# Substitutions in a minibinder against cytochrome C oxidase subunit III

The target is cytochrome C oxidase subunit III from Helicobacter didelphidarum, possibly a single domain of it.

Target sequence: MLLKQNKINNTQSFITSGDFITEKEYGKYLYQNPRGISCKSCHGEYGEGSLLATYIDRNQEKQLYAPNITNHTIQDFSKAVKYPKGVMPTYYLTDIEIQAIYQFITTQ

Starting binder sequence: ELEFKFKGKNIDPDEMLSMYQEYGEIVEEVKKEKGKDEVSYSETQQYVRNNSYSEEETLKLIIAAIIKEVFKEELEDWLKNQ

The predicted pose of the binder on its target:
């Protein structure tokens, strides 16, 4: 795949090297390359979630999870990306880009 | 006794302290840029994003933020004893 999202201003065609890509394929690329830390790094390959940290607090093991993000509405997903809570970073992503990511993680 | 693993990788106390201090340095830069005595995690994340930090550097910031939330008092005691 030769798509360079940052150079195309994120609202341009998905055309690279003469081929079109699907919204799902575009979403996979953005999930892995959202112009910031990859979503995959914390939420797993397909948004299934992962255990981020374990630590001992007052002799008790405690855990921090990046949640599964595959079972939300597009509205709830978009809100979580635009207004993240906890240690989740913020991103410069358009509604079109967020929708593409959503298509990728919800149609596995 | 401080014990912390991030994605299965043990982070020893000296490394945690280093990450905490580096996070504090970034926070001080954000305070200067915004002219504020305190800044939020969201403001710090925006600063990092806007200043072309690498993915590795951004991940270290996230780890440091978790460590700070969980172990702030313990790390400050450690720093006092250094």
């Amino acid at each position: 795949m030769l798509l360079k999202q940052n150079k195309i201003n994120n609202t341009q065609s998905f055309i690279t090297s003469g081929d079109f890509i699907t919204e799902k394929e575009y979403g996979k690329y953005l999930y892995q390359n959202p112009r910031g830390i990859s979503c995959k790094s914390c939420h797993g390959e397909y948004g299934e979630g992962s255990l981020l940290a374990t630590y001992i607090d007052r002799n008790q093991e405690k855990q921090l999870y990046a949640p599964n993000i595959t079972n939300h509405t597009i509205q709830d997903f978009s809100k979580a990306v635009k207004y993240p809570k906890g240690v989740m970073p913020t991103y410069y992503l358009t509604d079109i880009e967020i929708q593409a990511i959503y298509q990728f993680i919800t149609t596995q | 006794e401080l014990e912390f693993k991030f994605k299965g990788k043990n982070i020893d106390p000296d490394e945690m302290l280093s990450m905490y201090q580096e996070y504090g340095e970034i926070v001080e830069e954000v305070k200067k840029e915004k002219g504020k005595d305190e800044v939020s995690y969201s403001e710090t994340q925006q600063y990092v994003r806007n200043n072309s930090y690498s993915e590795e550097e951004t991940l270290k910031l996230i780890i440091a933020a978790i460590i700070k939330e969980v172990f702030k008092e313990e790390l400050e005691d450690w720093l006092k004893n250094q």

Every structure and outcome here is a computed prediction, with no experiment to confirm it.

## Step 1: F to D at position 6, E to D at 55, I to T at 66

True or false: relative to the parent, meaning the best design so far, these substitutions would favor binding?

Result: False; predicted binding is far worse. In the parent, binder F6 rests on target L52, binder E55 touches target I37 and hydrogen-bonds to the S38 backbone, and binder I66 meets target L64 and V87. The variant cannot be placed reliably. Making two hydrophobic contacts polar may be the cost, but no substitution is isolated.

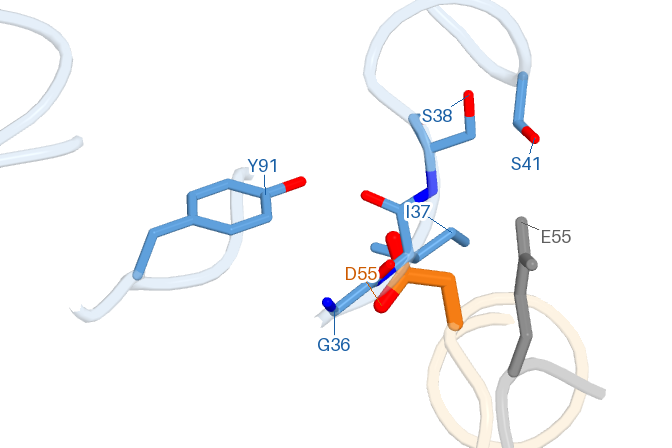
E to D at position 55, with the variant laid onto the parent's pose, showing the old side chain in gray, the new in orange, and target G36, I37, S38, S41 and Y91 in blue. The close-ups each come from a single predicted structure, whose polar contacts are dashed; the description keeps to bonds found in a majority of the models.

## Step 2: F to Q at position 4, R to F at 49

Is this version a better binder than the parent?

Result: No, it is predicted to be much poorer. Binder F4 lies against target A53 and Y55, whereas Q4 finds no lasting partner. Binder R49 hydrogen-bonds to target T90 and Y92; F49, whose ring cannot, sits against target R35 and G36. The pose shifts, and binder K9 replaces K5 in pairing with the backbone of target T54.

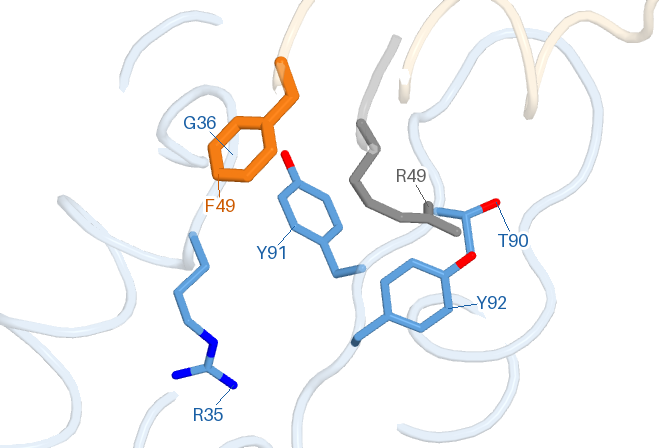
R to F at position 49, with target R35, G36, T90, Y91 and Y92.

## Step 3: E to I at position 3, F to L at 6, Q to M at 45

Do these substitutions impair binding?

Result: Yes, modelled binding is severely impaired. In the parent, binder E3 pairs backbones with target I56, binder F6 touches target L52, and binder Q45 touches target P89. The variant has no dependable pose, so contacts cannot explain the drop.

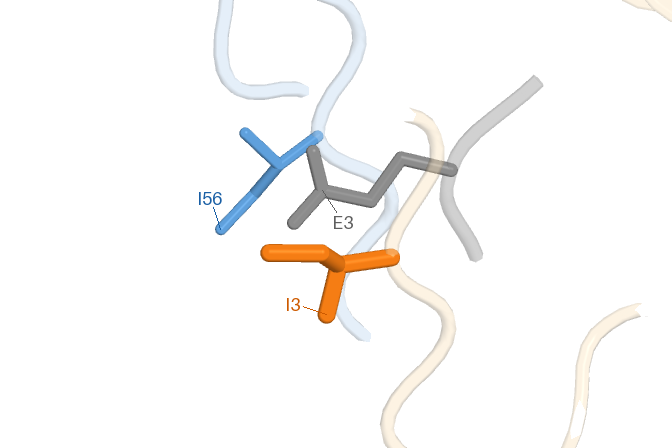
E to I at position 3, with target I56.

## Step 4: E to S at position 3, F to L at 4, F to D at 71

True or false: this combination would favor binding over the parent?

Result: False; it is expected to disfavor binding strongly. Binder E3 lies along target I56, while binder F4 on the first strand and F71 on the third helix both meet target Y55. The variant's placement is uncertain. Removing both rings around that tyrosine, and introducing a charge, plausibly contributes.

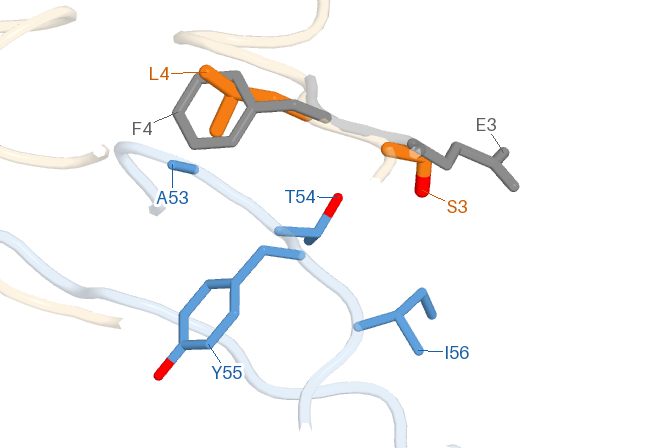
E to S at position 3 and F to L at position 4, with target A53, T54, Y55 and I56.

## Step 5: K to H at position 5, L to M at 59, A to W at 65

Does this version bind better than the parent?

Result: No, they are predicted to be on par, and the parent stays. Binder H5 keeps the backbone hydrogen bond to target T54, and binder M59 touches target I37 as leucine does. Binder W65 covers target G86 and V87, where alanine only grazes V87. Binder I62 loses target V87, however, which may offset that gain.

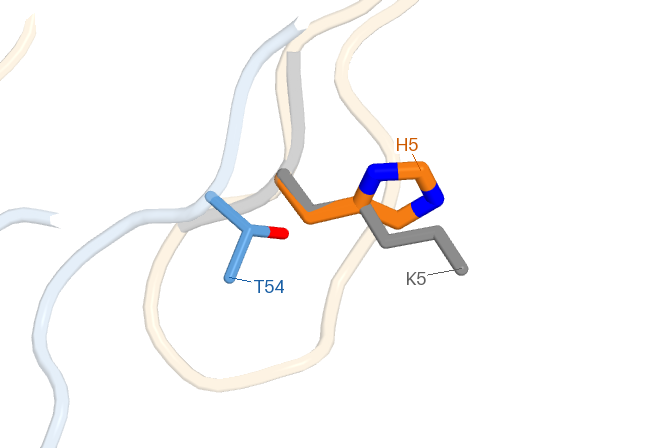
K to H at position 5, with target T54.

## Step 6: E to D at position 3, F to Q at 4

Does this pair weaken binding?

Result: Yes, computed binding falls sharply. Binder position 3 loses target I56, and position 4 loses target A53 and Y55. The strand pairing slips, leaving binder G8 and K9 bonded to the backbones of target L52 and T54. Step 2 shares both Q4 and this slip, suggesting that F4 helps hold the strand in register.

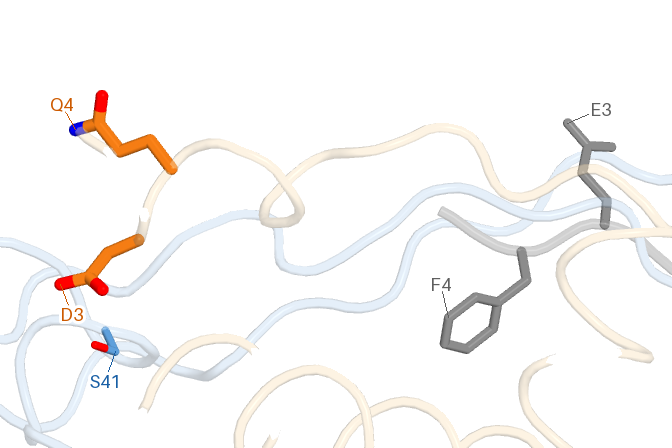
F to Q at position 4 and E to D at position 3, with the parent laid onto the new pose and target S41 drawn.

## Step 7: I to M at position 66

True or false: relative to the parent, methionine here would favor binding?

Result: True; predicted binding improves, and this design becomes the parent. Binder I66, on the third helix, contacts target L64 and V87. M66 keeps both and adds target L52. Its longer, unbranched side chain probably reaches farther across this hydrophobic patch. As the only substitution, it earns the credit.

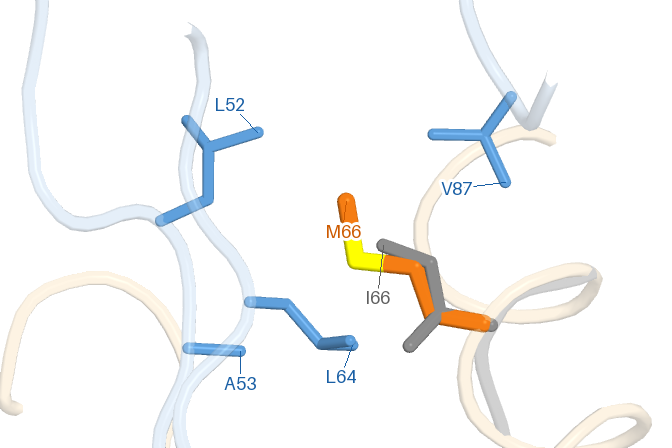
I to M at position 66, with target L52, A53, L64 and V87.

## Step 8: K to P at position 7, Q to N at 46, V to P at 70

Is this variant a better binder than the parent?

Result: No, it is modelled as far poorer, with no reliable pose. In the parent, binder K7 hydrogen-bonds to the backbones of target S41 and L52, binder Q46 grazes target T90 and Y92, and binder V70 meets target Y55. Proline lacks a backbone NH, so it could disturb both the pairing at position 7 and the helix at 70.

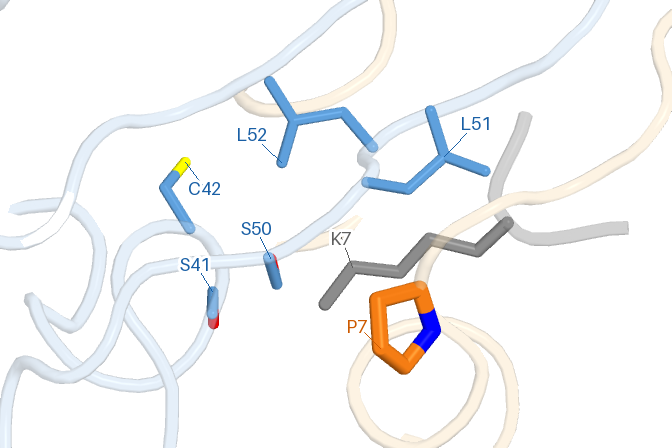
K to P at position 7, with target S41, C42, S50, L51 and L52.

## Step 9: Q to D at position 45, A to R at 65, F to Y at 71

Do these substitutions impair binding?

Result: No, they improve predicted binding, and all three are carried forward. Binder D45, on the second helix, keeps target P89 and adds hydrogen bonds to the backbone and side chain of target T90, a fitting role for a carboxylate. Binder R65 rests on target V87, which alanine only brushes. Binder Y71 keeps target Y55 and bonds to the target I56 backbone, presumably through its hydroxyl.

Meanwhile, binder Y41 trades target V87 for G86, losing a hydrogen bond, and binder R49 loses its bond to the target T90 backbone. The gains appear to outweigh these losses, though the credit cannot be divided.

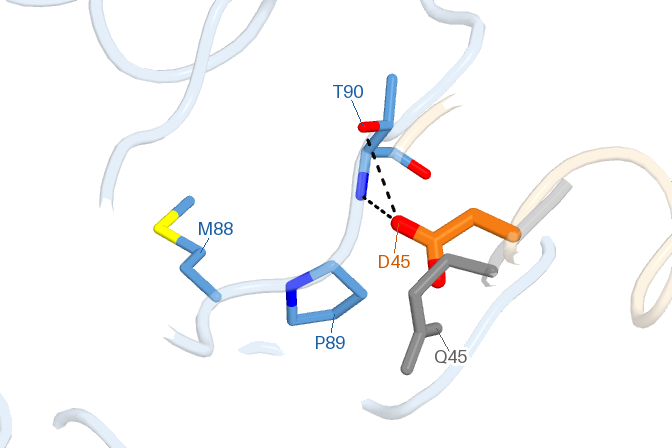
Q to D at position 45, with target M88, P89 and T90.

## Step 10: E to D at position 1, R to E at 49, E to T at 69

True or false: these substitutions would favor binding over the parent?

Result: False; they are expected to disfavor it. In this parent, binder R49 bonds to the target R35 backbone and leans on target Y92; the shorter, negative E49 holds neither. Binder D1 loses a faint touch on target I56, and binder position 69 still skims target V87. Losing the arginine seems the likeliest cause, but it is not tested alone.

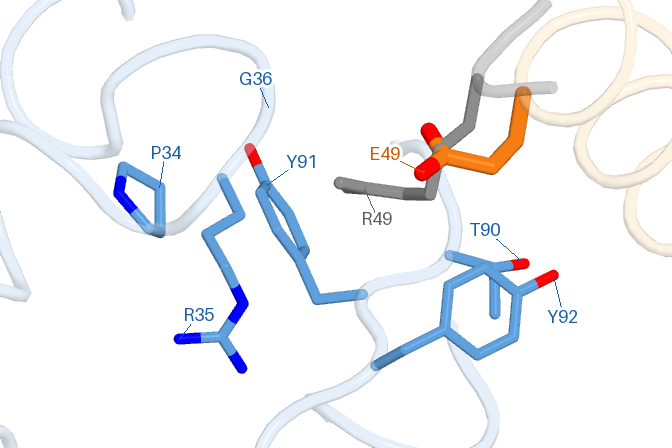
R to E at position 49, with target P34, R35, G36, T90, Y91 and Y92.

## Step 11: K to S at position 5

Is the serine version a better binder than the parent?

Result: No, their predicted binding is about equal, so K5 stays. Both residues pair with the backbone of target T54, as histidine does in step 5. That bond uses main-chain atoms, which probably explains the tolerance.

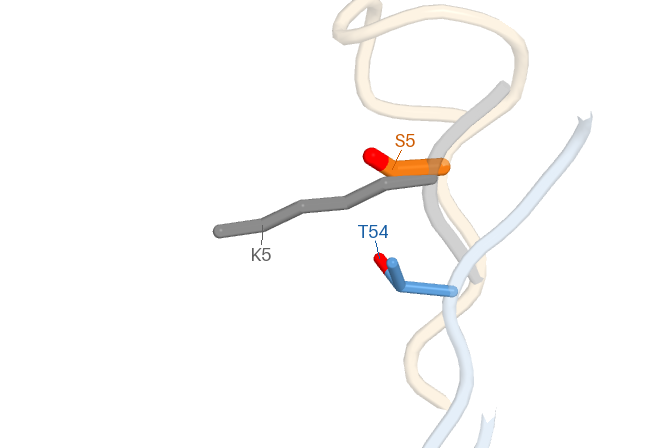
K to S at position 5, with target T54.

## Step 12: E to A at position 3, R to F at 65

Does this pair impair binding?

Result: Yes, modelled binding is weaker. Binder A3 keeps its contacts with target I56, and binder F65 still meets target V87, so local contacts do not explain the decline. Elsewhere, binder E55 loses its hydrogen bond to target S38 and binder D45 its packing against target T90, although other contacts appear, including binder Y41 with target V87.

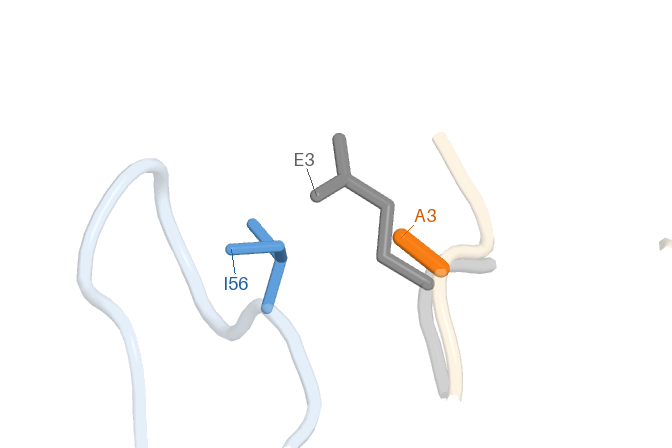
E to A at position 3, with target I56.

## Step 13: R to Q at position 49, M to I at 66

True or false: relative to the parent, this pair would favor binding?

Result: False; computed binding worsens. Binder Q49 keeps target Y92 but loses the bond to the target R35 backbone. Binder I66 gives up target L52, and binder D45 loosens its hold on target T90. The decline fits step 7, though Q49 may share the blame.

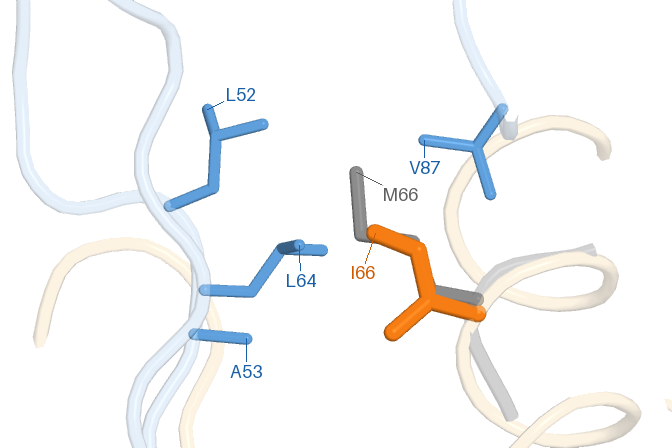
M to I at position 66, with target L52, A53, L64 and V87.

## Step 14: F to Y at position 4, K to Y at 7, S to R at 42

Does this version bind better than the parent?

Result: No, it is predicted to bind far worse. Binder position 4 moves from target A53 to Y55. Binder Y7 keeps lysine's contacts with target S41 and L52 and adds C42. Binder S42 grazes target T90 and Y92, whereas R42 reaches target Y83 and the K82 backbone. These contacts offer no clear reason for so large a drop.

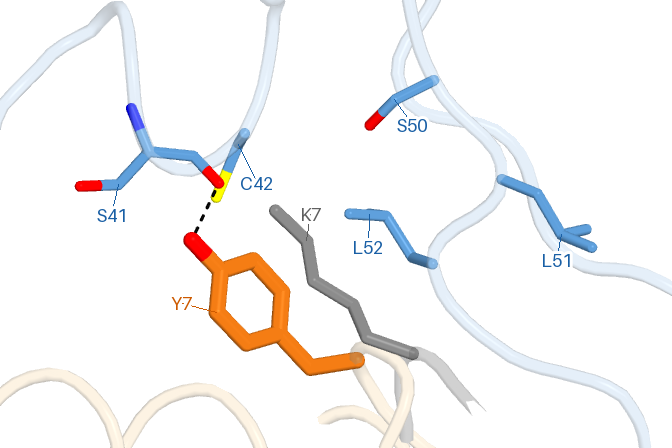
K to Y at position 7, with target S41, C42, S50, L51 and L52.

## Step 15: E to D at position 55, I to M at 62

Do these substitutions weaken binding?

Result: No; predicted binding is essentially intact, and the parent stays. The shorter binder D55 loses the hydrogen bond to target S38 and only skims target G36 and I37. Binder position 62 switches from target P89 to V87, and binder D45 also loses P89. This tolerance suggests that D55 is not the main problem in step 1.

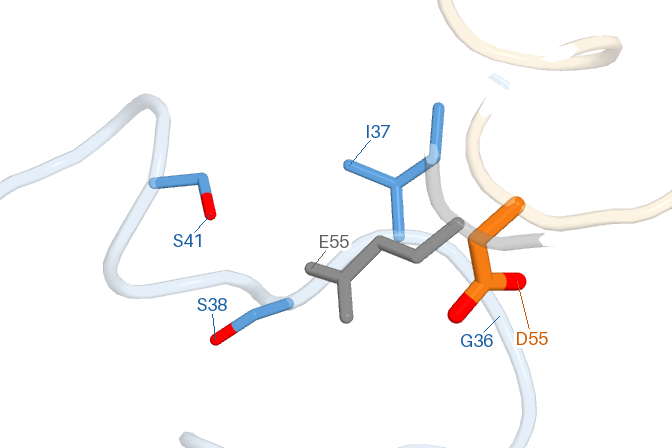
E to D at position 55, with target G36, I37, S38 and S41.

## Step 16: K to E at position 5, K to I at 7, L to H at 59

True or false: this combination would favor binding over the parent?

Result: False; expected binding is much worse, and no trustworthy pose emerges. In the parent, binder K5 and K7 pair with target T54 and L52, K7 also bonds to target S41, and binder L59 meets target I37. Losing two positive charges or placing polar histidine against I37 could each hurt.

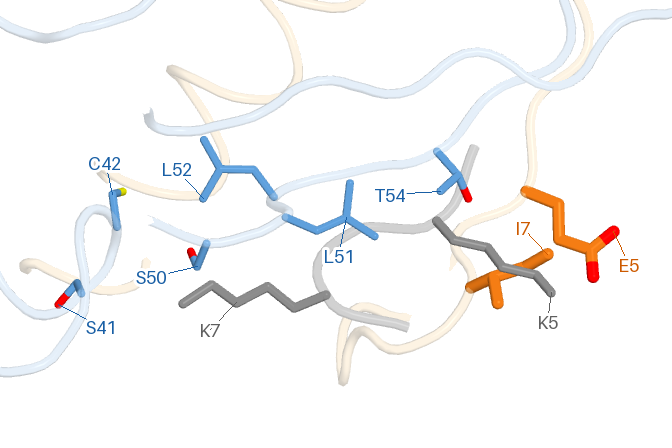
K to I at position 7 and K to E at position 5, with the variant laid onto the parent's pose beside target S41, C42, S50, L51, L52 and T54.

## Step 17: E to A at position 56, L to M at 59

Is this version a better binder than the parent?

Result: Yes, it is predicted to be better, and both substitutions are kept. Binder position 56 has no lasting target contact before or after, and binder M59 meets target I37 as leucine does. Binder I62 gains target I37, and binder V70 gains target L64, so the third helix may settle more closely. M59 also appears in the neutral step 5, and neither substitution is tested alone.

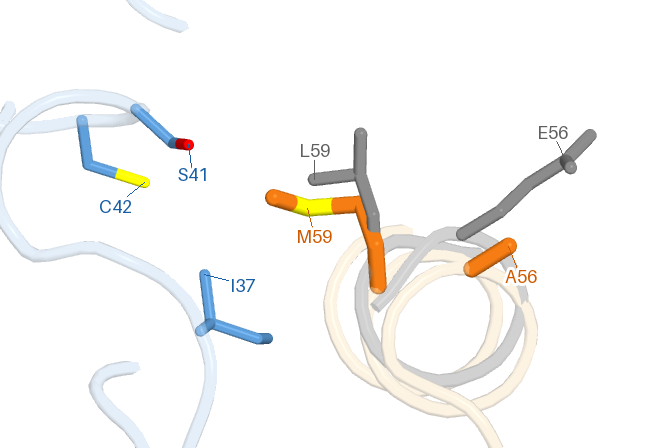
L to M at position 59 and E to A at position 56, with target I37, S41 and C42.

## The best design and what the target wants

The design from step 17 is the best overall, with a confidently modelled interface and far better predicted binding than the start. It carries D45, A56, M59, R65, M66 and Y71.

Final binder sequence: ELEFKFKGKNIDPDEMLSMYQEYGEIVEEVKKEKGKDEVSYSETDQYVRNNSYSEAETMKLIIARMIKEVYKEELEDWLKNQ

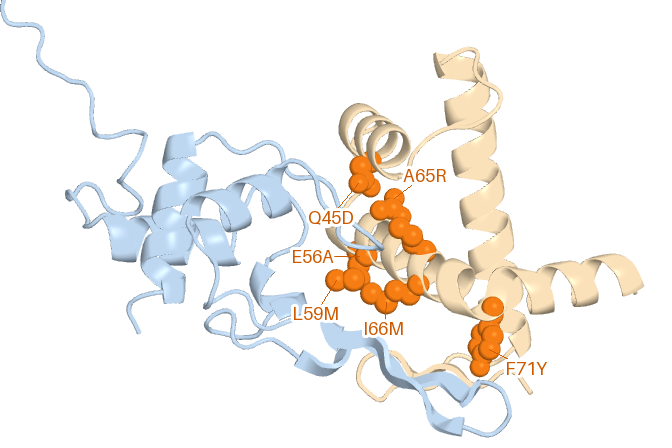
The final complex, with the target in pale blue, the binder in pale orange, and side chains that differ from the start as orange spheres.

The predictions favor a binder whose positions 3, 5 and 7 pair backbones with target I56, T54 and L52, supported by phenylalanines at 4 and 6. Position 5 tolerates lysine or serine.

On the binder's third helix, they favor hydrophobic side chains at 59 and 62 against target I37, at 70 against target Y55 and L64, and most clearly methionine at 66, spanning target L52, L64 and V87. Binder D45 bonding to target T90, binder R65 lying on target V87, and binder Y71 bonding to target I56 are favored as a group. Arginine at binder position 49, beside target Y92, appears worth keeping.

The predictions disfavor designs that replace binder F4 or R49, put proline at 7 and 70, or make hydrophobic contact positions polar or charged, though each of these cautions comes from substitutions made in combination.